An arginine on a helix of tobacco non-specific lipid-transfer protein 1 stood out in this binding site, a long, charged side chain beside a surface made largely of small and aliphatic ones. The binder was an antibody Fv, and each round mutated the best design so far, the template. The structures and binding effects described here may be plausible, but all were computed and none measured.

Target sequence: AITCGQVTSNLAPCLAYLRNTGPLGRCCGGVKALVNSARTTEDRQIACTCLKSAAGAISGINLGKAAGLPSTCGVNIPYKISPSTDCSKVQ

Starting Fv: VH: QVQLVQSGAEVKKPGASVKVSCKASGYTFTYYAIHWVRQAPGQGLEWMGWIEPGDGDTNYAQKVQGRVTMTADTSTSTAYMDLRSLRSDDTAVYYCAREGPLFMLDVWGQGTTVTVSS VL: DIVMTQTPLSLSVTPGQPASISCKSSQSLVDDYGYIYLYWYLQKPGQPPQLLIYEASKRFSGVPDRFSGSGSGTDFTLKISRVEAEDVGIYYCMQALDGRYTFGQGTKVEIK

Predicted structure:
């Protein structure tokens, strides 16, 4: 099964962008890899939960950029990346 | 909040086995890998391996491969490290640690002292 | 396994003075996406290790700004700009690149 370490490691290329310290770079490649690796409903719920908790553990994340990341990368994520998202309802 | 609480100290004889427990609370246990790290008296940290509680996958350090079994009980949110055929140089403090975001070992248990002596 | 080598193995520091610890890895710790799998931990006397730095240079939540990390590739440095009594303990670098974590030998920091 997918773990929070794996979920967030796919998005490591996004950290400079999300912190306002650099460009997108390889970020969208990482986003697409995450989407492809989250194959089941449970995987997507895990990813949702992990991304919510990681924002508090990883310094300097711009939450607006995080929430807009699916749109920026042209991917369809079936939930909003937001502190208010109910990850148990993610399909 | 997020916490790992380990079982108490053990004294064992060479050739015996020890099983250390690590109870997780404050987070969804099956979402995070658990690592085991030991430290012999006066020595540095030595990684022993990890377990992914959600599917039971493990990866063991070569030095302990064949003598260690790591397991997880998802119904009690508890990870276990079972070390067999104990030798005196297995005397150490054994820590469990959670693998958090970006592979950080962000939460550690308090440690369990295992003493192996005749 | 990736070998992590710390220098020095021991430091004795006058309070308020800087300290610097080197960590070298046997291979690059940077992945295809540019993330750096280098971490620093502090183990205070009688306590489990605690995370100080991830991604070689990023302070973990609650870590004072007198701690700074730098480096990429195989050469890394932890600096303490002004050592305080609470900074006493053993400092470890760690790598997490290949799913098989390894630690440096540790650097003991003492107050003189």
């Amino acid at each position: 099964a997918i773990t929070c370490g794996q979920v967030t490691s796919n998005l490591a290329p996004c950290l400079a962008y999300l912190r306002n310290t650099g460009p997108l770079g390889r970020c969208c490649g990482g986003v697409k890899a995450l989407v492809n690796s989250a194959r089941t409903t449970e995987d997507r719920q895990i990813a949702c939960t992990c991304l919510k908790s990681a924002a508090g553990a990883i310094s300097g994340i711009n939450l607006g950029k995080a929430a807009g990341l699916p749109s920026t990368c042209g991917v369809n994520i079936p939930y909003k990346i937001s502190p208010s998202t109910d990850c148990s309802k993610v399909q | 909040q997020v916490q790992l609480v380990q079982s108490g100290a053990e004294v064992k004889k060479p050739g015996a086995s020890v099983k250390v427990s690590c109870k997780a609370s404050g987070y969804t246990f099956t979402y995070y890998a658990i690592h085991w790290v030991r430290q012999a008296p006066g020595q540095g940290l030595e990684w022993m391996g990890w377990i992914e509680p959600g599917d039971g996958d493990t990866n063991y350090a070569q030095k302990v491969q064949g003598r260690v079994t790591m397991t997880a009980d998802t119904s009690t949110s508890t990870a276990y490290m079972d070390l067999r055929s104990l030798r005196s140089d297995d005397t150490a403090v054994y820590y469990c640690a959670r693998e958090g975001p970006l592979f950080m070992l962000d939460v550690w248990g308090q440690g369990t002292t295992v003493t192996v002596s005749s | 396994d990736i070998v992590m080598t710390q220098t020095p193995l021991s430091l004795s520091v006058t309070p308020g003075q800087p300290a610097s610890i080197s960590c070298k890895s046997s291979q690059s710790l940077v992945d295809d996406y540019g993330y750096i799998y280098l971490y620093w931990y502090l183990q205070k006397p009688g306590q489990p290790p605690q995370l100080l730095i991830y991604e070689a240079s990023k302070r973990f939540s609650g870590v004072p700004d007198r701690f700074s990390g730098s480096g990429s590739g195989t050469d890394f440095t932890l600096k303490i700009s002004r050592v305080e009594a609470e900074d006493v303990g053993i400092y470890y670098c760690m790598q997490a690149l290949d799913g098989r974590y390894t630690f440096g030998q540790g650097t003991k920091v003492e107050i003189k």

Numbering is sequential along each chain, and antibody residues are marked heavy or light. In the starting model that arginine, target Arg19, formed a salt bridge with light Glu55. Heavy CDR-H3 lay against target Gly5, Thr8 and Ser9, with tyrosines from both chains packed around it.

## Round 1: heavy 103

Heavy F103G was a predicted loss for binding. The CDR-H3 phenylalanine had covered target Gly5 and Ser9, and without it the Fv could not be placed reliably. Glycine probably left that helical surface bare and loosened the loop.

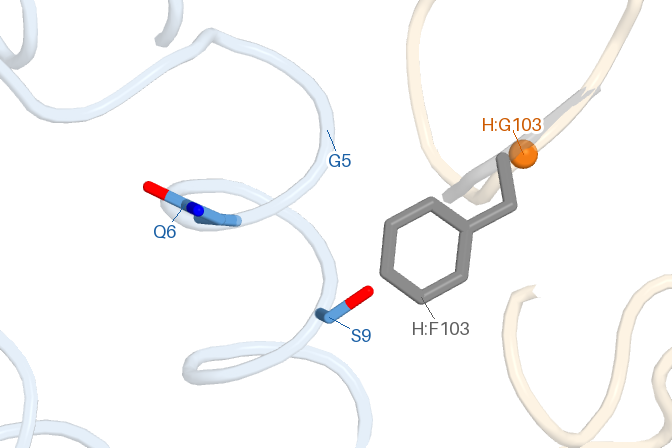
Heavy F103G near target Gly5, Gln6 and Ser9, with the old side chain gray, the new one orange and target residues blue. Here and below, any dashes link polar atoms that lie close in one sampled model; the text counts only contacts that most of the models share.

## Round 2: heavy 100, light 37

With heavy G100S and light Y37K, modeling suggested that the Fv lost affinity. The original residues, in CDR-H3 and CDR-L1, had only grazed target Gly5 and Ser9, respectively. The variant gave no dependable structure, so the contacts did not explain the loss.

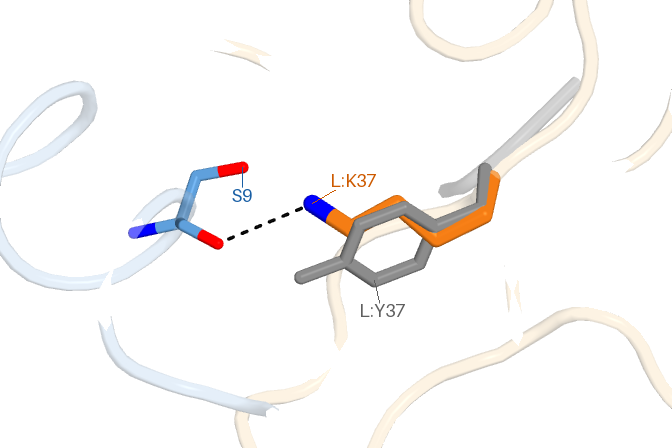
Light Y37K beside target Ser9, with the old binder superimposed on the new pose.

## Round 3: heavy 32, light 35

Heavy Y32H with light Y35F fell far below the template in predicted binding. Heavy Tyr32 in CDR-H1 had rested on target Cys4 and hydrogen-bonded to Ser53, while light Tyr35 in CDR-L1 covered target Ala12 and Leu15. The new pose was uncertain. Histidine may have been too short to replace tyrosine, but neither mutation was tested alone.

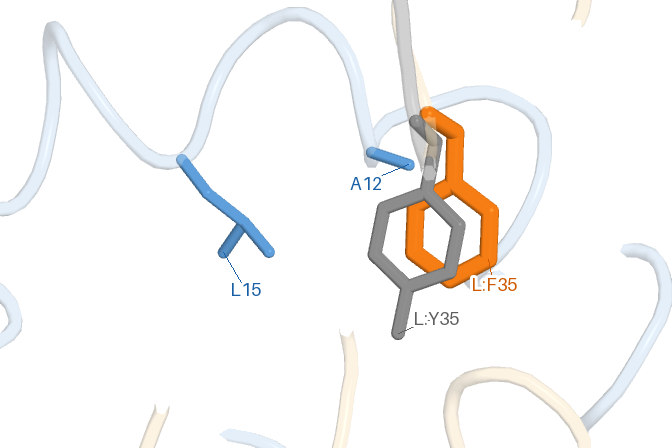
Light Y35F with target Ala12 and Leu15.

## Round 4: heavy 54, light 58

The variant carrying heavy G54Y and light K58Y was predicted to bind more strongly than the template. Where glycine had made no lasting contact, heavy Tyr54 reached from CDR-H2 to target Ala1 and Glu42, hydrogen-bonding to the latter. In CDR-L2, light Tyr58 replaced a positive charge near target Arg19 with a hydrogen bond to it. Either could have helped, and both entered the template.

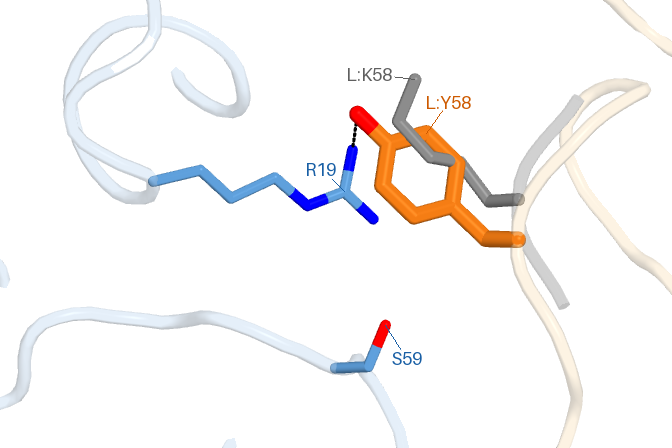
Light K58Y with target Arg19 and Ser59.

## Round 5: light 33 and 34

When it came to light Y33D and G34D, computed binding stayed where it was. Light Asp33 in CDR-L1 still touched target Pro13 and exchanged ring packing against Arg26 for a salt bridge; light 34 stayed out of contact. Elsewhere, light Tyr54 gained a hydrogen bond to target Arg19, and heavy Glu52 lost one to target Gln6. The exchanges apparently balanced, and the template was kept.

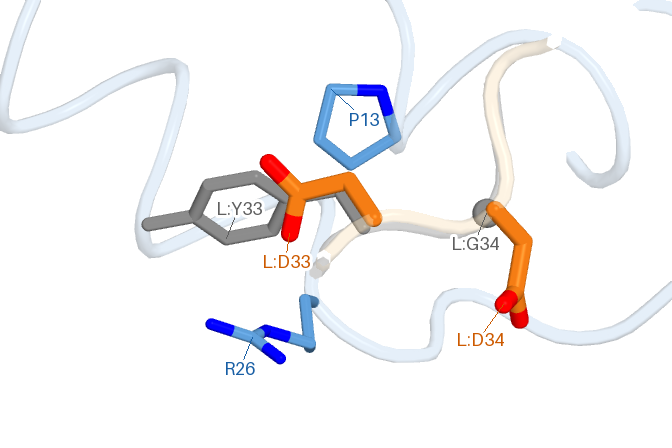
Light Y33D and G34D near target Pro13 and Arg26.

## Round 6: heavy 55 and 102

Heavy D55V with heavy L102Q was likely a major setback. Heavy Asp55 in CDR-H2 had touched target Ala1, while heavy Leu102 in CDR-H3 packed against target Thr8 and Ile58, its backbone hydrogen-bonded to that threonine. No convincing pose emerged. A polar amide may have suited the leucine's greasy surroundings poorly, but the pair could not establish that.

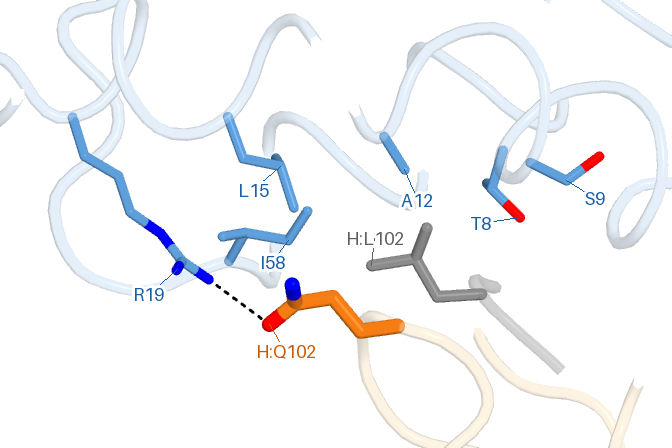
Heavy L102Q among target Thr8, Ala12, Leu15 and Ile58.

## Round 7: heavy 100, light 33

Heavy G100Q with light Y33M was a large loss for modelled binding. Heavy Gly100 had skimmed target Gly5, and light Tyr33 had lain against target Pro13 and Arg26; the new contacts could not be trusted. Both replacements of this glycine had now fared badly, perhaps for lack of room, although each came with a second mutation.

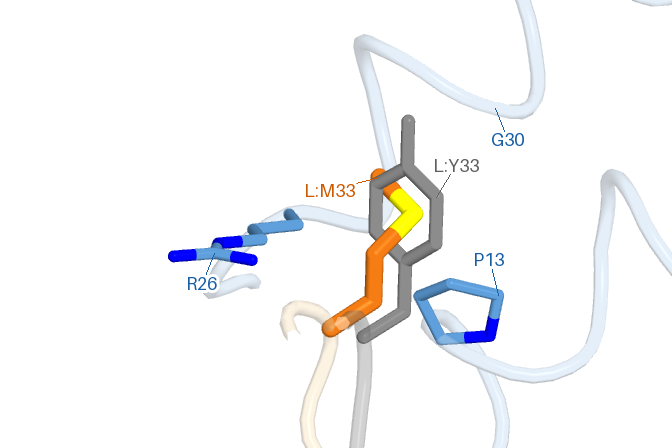
Light Y33M with target Pro13, Arg26 and Gly30.

## Round 8: heavy 55

Modeling suggested that, with heavy D55V alone, the Fv lost much of its affinity. Valine still touched target Ala1, but heavy Tyr31 lost its backbone hydrogen bond to target Cys4, and heavy Glu52 its bond to target Gln6. New packing appeared at target Ala1, Thr3 and Gln45, suggesting that the heavy loops had settled into a poorer fit. This mutation could therefore have accounted for round 6 by itself.

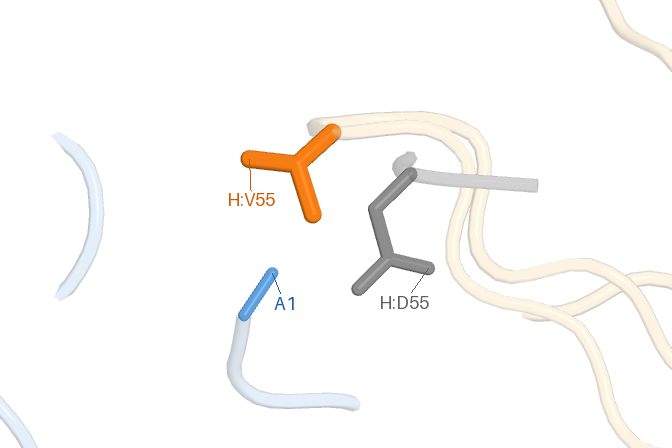
Heavy D55V beside target Ala1.

## Round 9: heavy 54 and 103

For heavy Y54K with heavy F103L, the prediction placed binding far above the template. Heavy Lys54 made a salt bridge with target Glu42, where tyrosine had offered a neutral hydrogen bond. Heavy Leu103 kept contact with target Gly5 but released Ser9. Meanwhile, heavy Glu52 and Asp55 gained hydrogen bonds to the backbone of target Ala1, and heavy Leu102 reached target Leu15. Charge pairing was an attractive explanation, though the mutations came together. Both were carried forward.

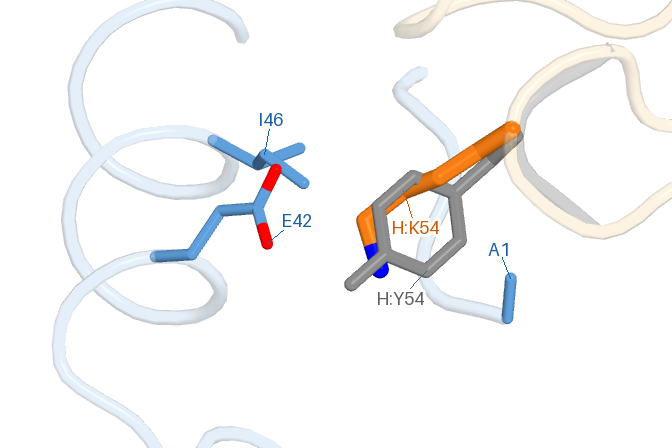
Heavy Y54K with target Ala1, Glu42 and Ile46.

## Round 10: heavy 99 and 103

The heavy E99G and L103Y variant was expected to bind far less strongly than the template. Heavy 99 in CDR-H3 made only glancing contact before and after. Heavy Tyr103 spread across target Gly5, Gln6 and Ser9, but hydrogen bonds from CDR-H2 to target Gln6 and Ala1 were lost, as was heavy Pro101's packing against target Ala54. The ring may have displaced its neighbours, or glycine may have slackened the loop.

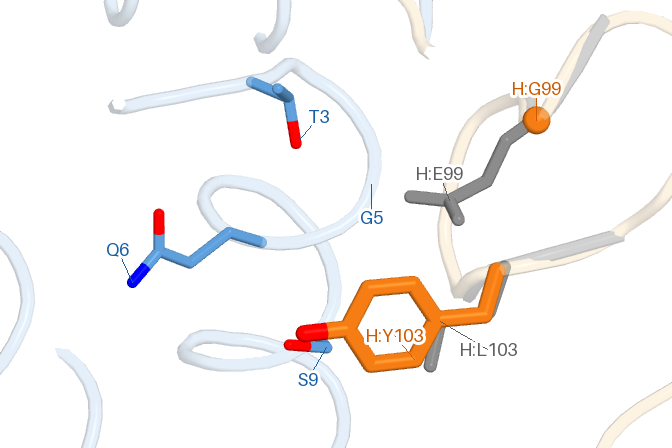
Heavy L103Y and E99G with target Thr3, Gly5, Gln6 and Ser9.

## Round 11: heavy 57

With heavy D57K, predicted binding got slightly better. The CDR-H2 aspartate had just brushed target Ala1, and lysine made no persistent contact, so the interface offered no clear explanation. The mutation joined the template.

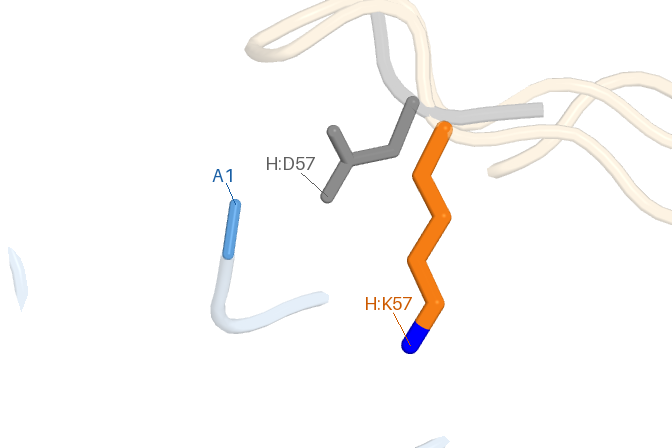
Heavy D57K and target Ala1.

## Round 12: heavy 99, light 54

Heavy E99L with light Y54Q was likely a severe setback. Light Tyr54, a framework residue, had packed against target Ile58 and hydrogen-bonded to the backbone of Ser59; glutamine merely skirted them. Heavy Leu99 made no stable contact, and heavy Pro101 and Leu103 lost their packing against target Thr8 and Gly5. Losing the ring plausibly mattered, but heavy Glu99 may also have supported CDR-H3.

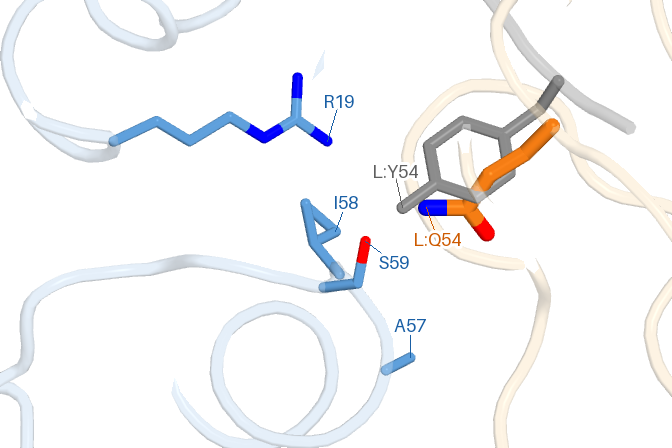
Light Y54Q with target Arg19, Ala57, Ile58 and Ser59.

## Round 13: heavy 32 and 54

Heavy Y32W with heavy K54G was a large predicted loss for binding. Tryptophan kept contact with target Cys4 and added packing against Ser53, whereas glycine gave up target Ala1 and the Glu42 salt bridge. Heavy Glu52 and Asp55 also lost hydrogen bonds. The damage seemed centred on CDR-H2, although tryptophan could have contributed.

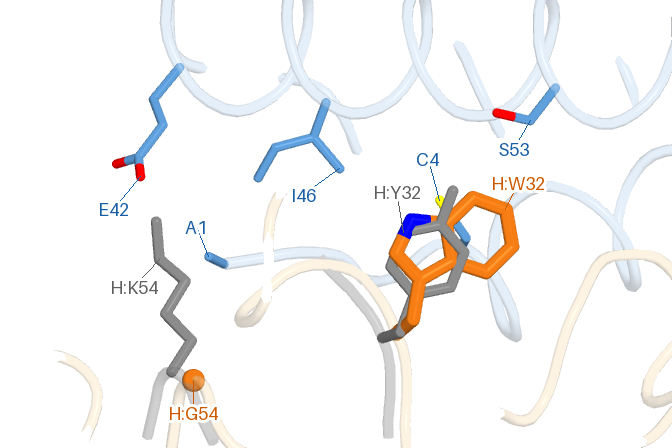
Heavy Y32W and K54G with target Ala1, Cys4, Glu42 and Ser53.

## Round 14: light 58

Upon the reversion light Y58K, modeling suggested that the Fv retained its affinity. Lysine again put like charge near target Arg19 and lost the hydrogen bond, while light Tyr54 gained one to target Ser59. This hinted that heavy G54Y had driven round 4, although the background had since changed. The template kept light Tyr58.

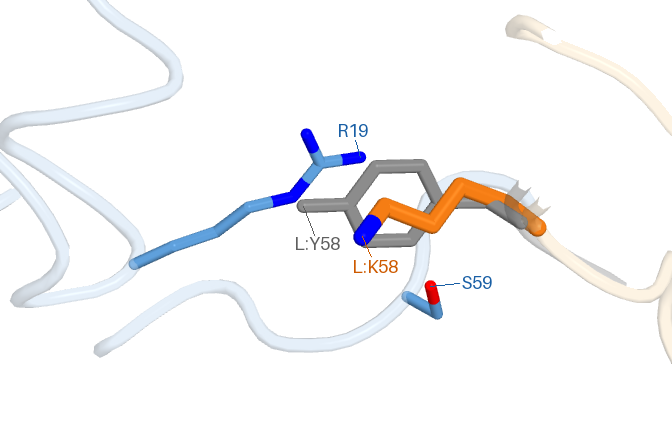
Light Y58K with target Arg19 and Ser59.

## Round 15: heavy 54, light 58

Heavy K54V with light Y58D came out far below the template in computed binding. Valine could not preserve the salt bridge to target Glu42, and the pose was too uncertain to show whether aspartate paired with target Arg19. Losing heavy Lys54 seemed the likelier cause, since light 58 had just tolerated a change.

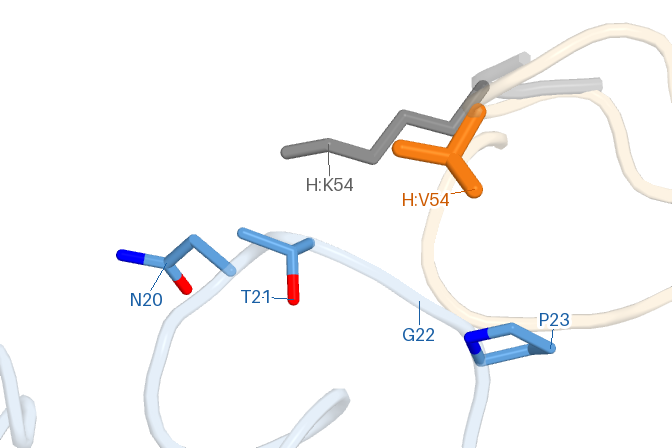
Heavy K54V with target Asn20, Thr21, Gly22 and Pro23, the old binder superimposed on the new pose.

## Round 16: heavy 54

The heavy K54Y variant was predicted to bind far less strongly than the template. Tyrosine had reached target Glu42 in round 4, but in this background the Fv found no reliable placement. This single change showed the lysine's importance in the model, most plausibly through its charge.

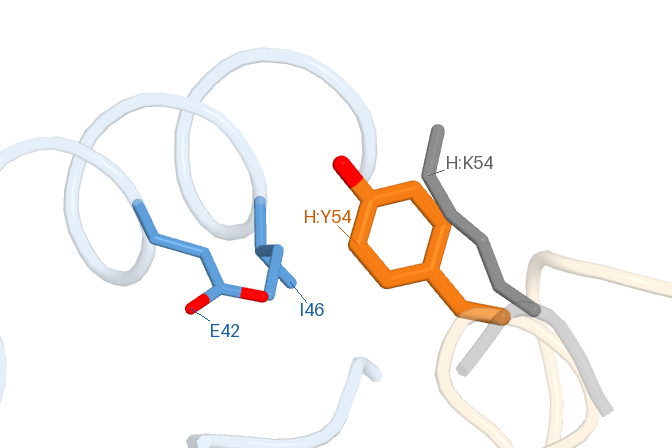
Heavy K54Y with target Glu42 and Ile46, the old binder superimposed on the new pose.

## The resulting design

The best design was the template from round 11, carrying heavy G54K, D57K and F103L and light K58Y. Its predicted binding was far better than the start's, and its interface was modelled with confidence.

Final Fv: VH: QVQLVQSGAEVKKPGASVKVSCKASGYTFTYYAIHWVRQAPGQGLEWMGWIEPKDGKTNYAQKVQGRVTMTADTSTSTAYMDLRSLRSDDTAVYYCAREGPLLMLDVWGQGTTVTVSS VL: DIVMTQTPLSLSVTPGQPASISCKSSQSLVDDYGYIYLYWYLQKPGQPPQLLIYEASYRFSGVPDRFSGSGSGTDFTLKISRVEAEDVGIYYCMQALDGRYTFGQGTKVEIK

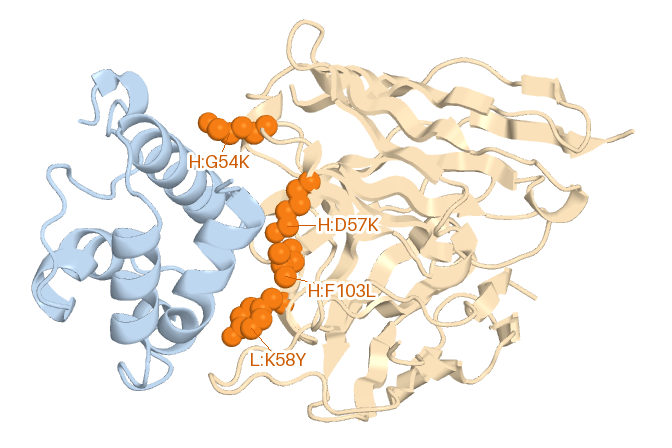
The final complex, with the target pale blue, the binder pale orange and side chains that differ from the start as orange spheres.

## What the target wanted

The predictions most clearly favored lysine at heavy 54, opposite target Glu42, and aspartate over valine at heavy 55, beside the target's amino terminus. Along the target's first helix, the best model used nonpolar heavy Pro101, Leu102 and Leu103; variants with glycine or tyrosine at heavy 103 fared worse. Tyrosines at heavy 31 and 32 and light 35 and 54 supplied the surrounding packing, and light Glu55 paired with target Arg19, though none was tested alone.

Light 33 accepted tyrosine or aspartate, light 58 accepted tyrosine or lysine, and lysine was slightly preferred at heavy 57. The predictions argued against removing the charge at heavy 54 or 55 and, less certainly because the mutations were paired, against replacing heavy Glu99 or Gly100, however little those two touched the target.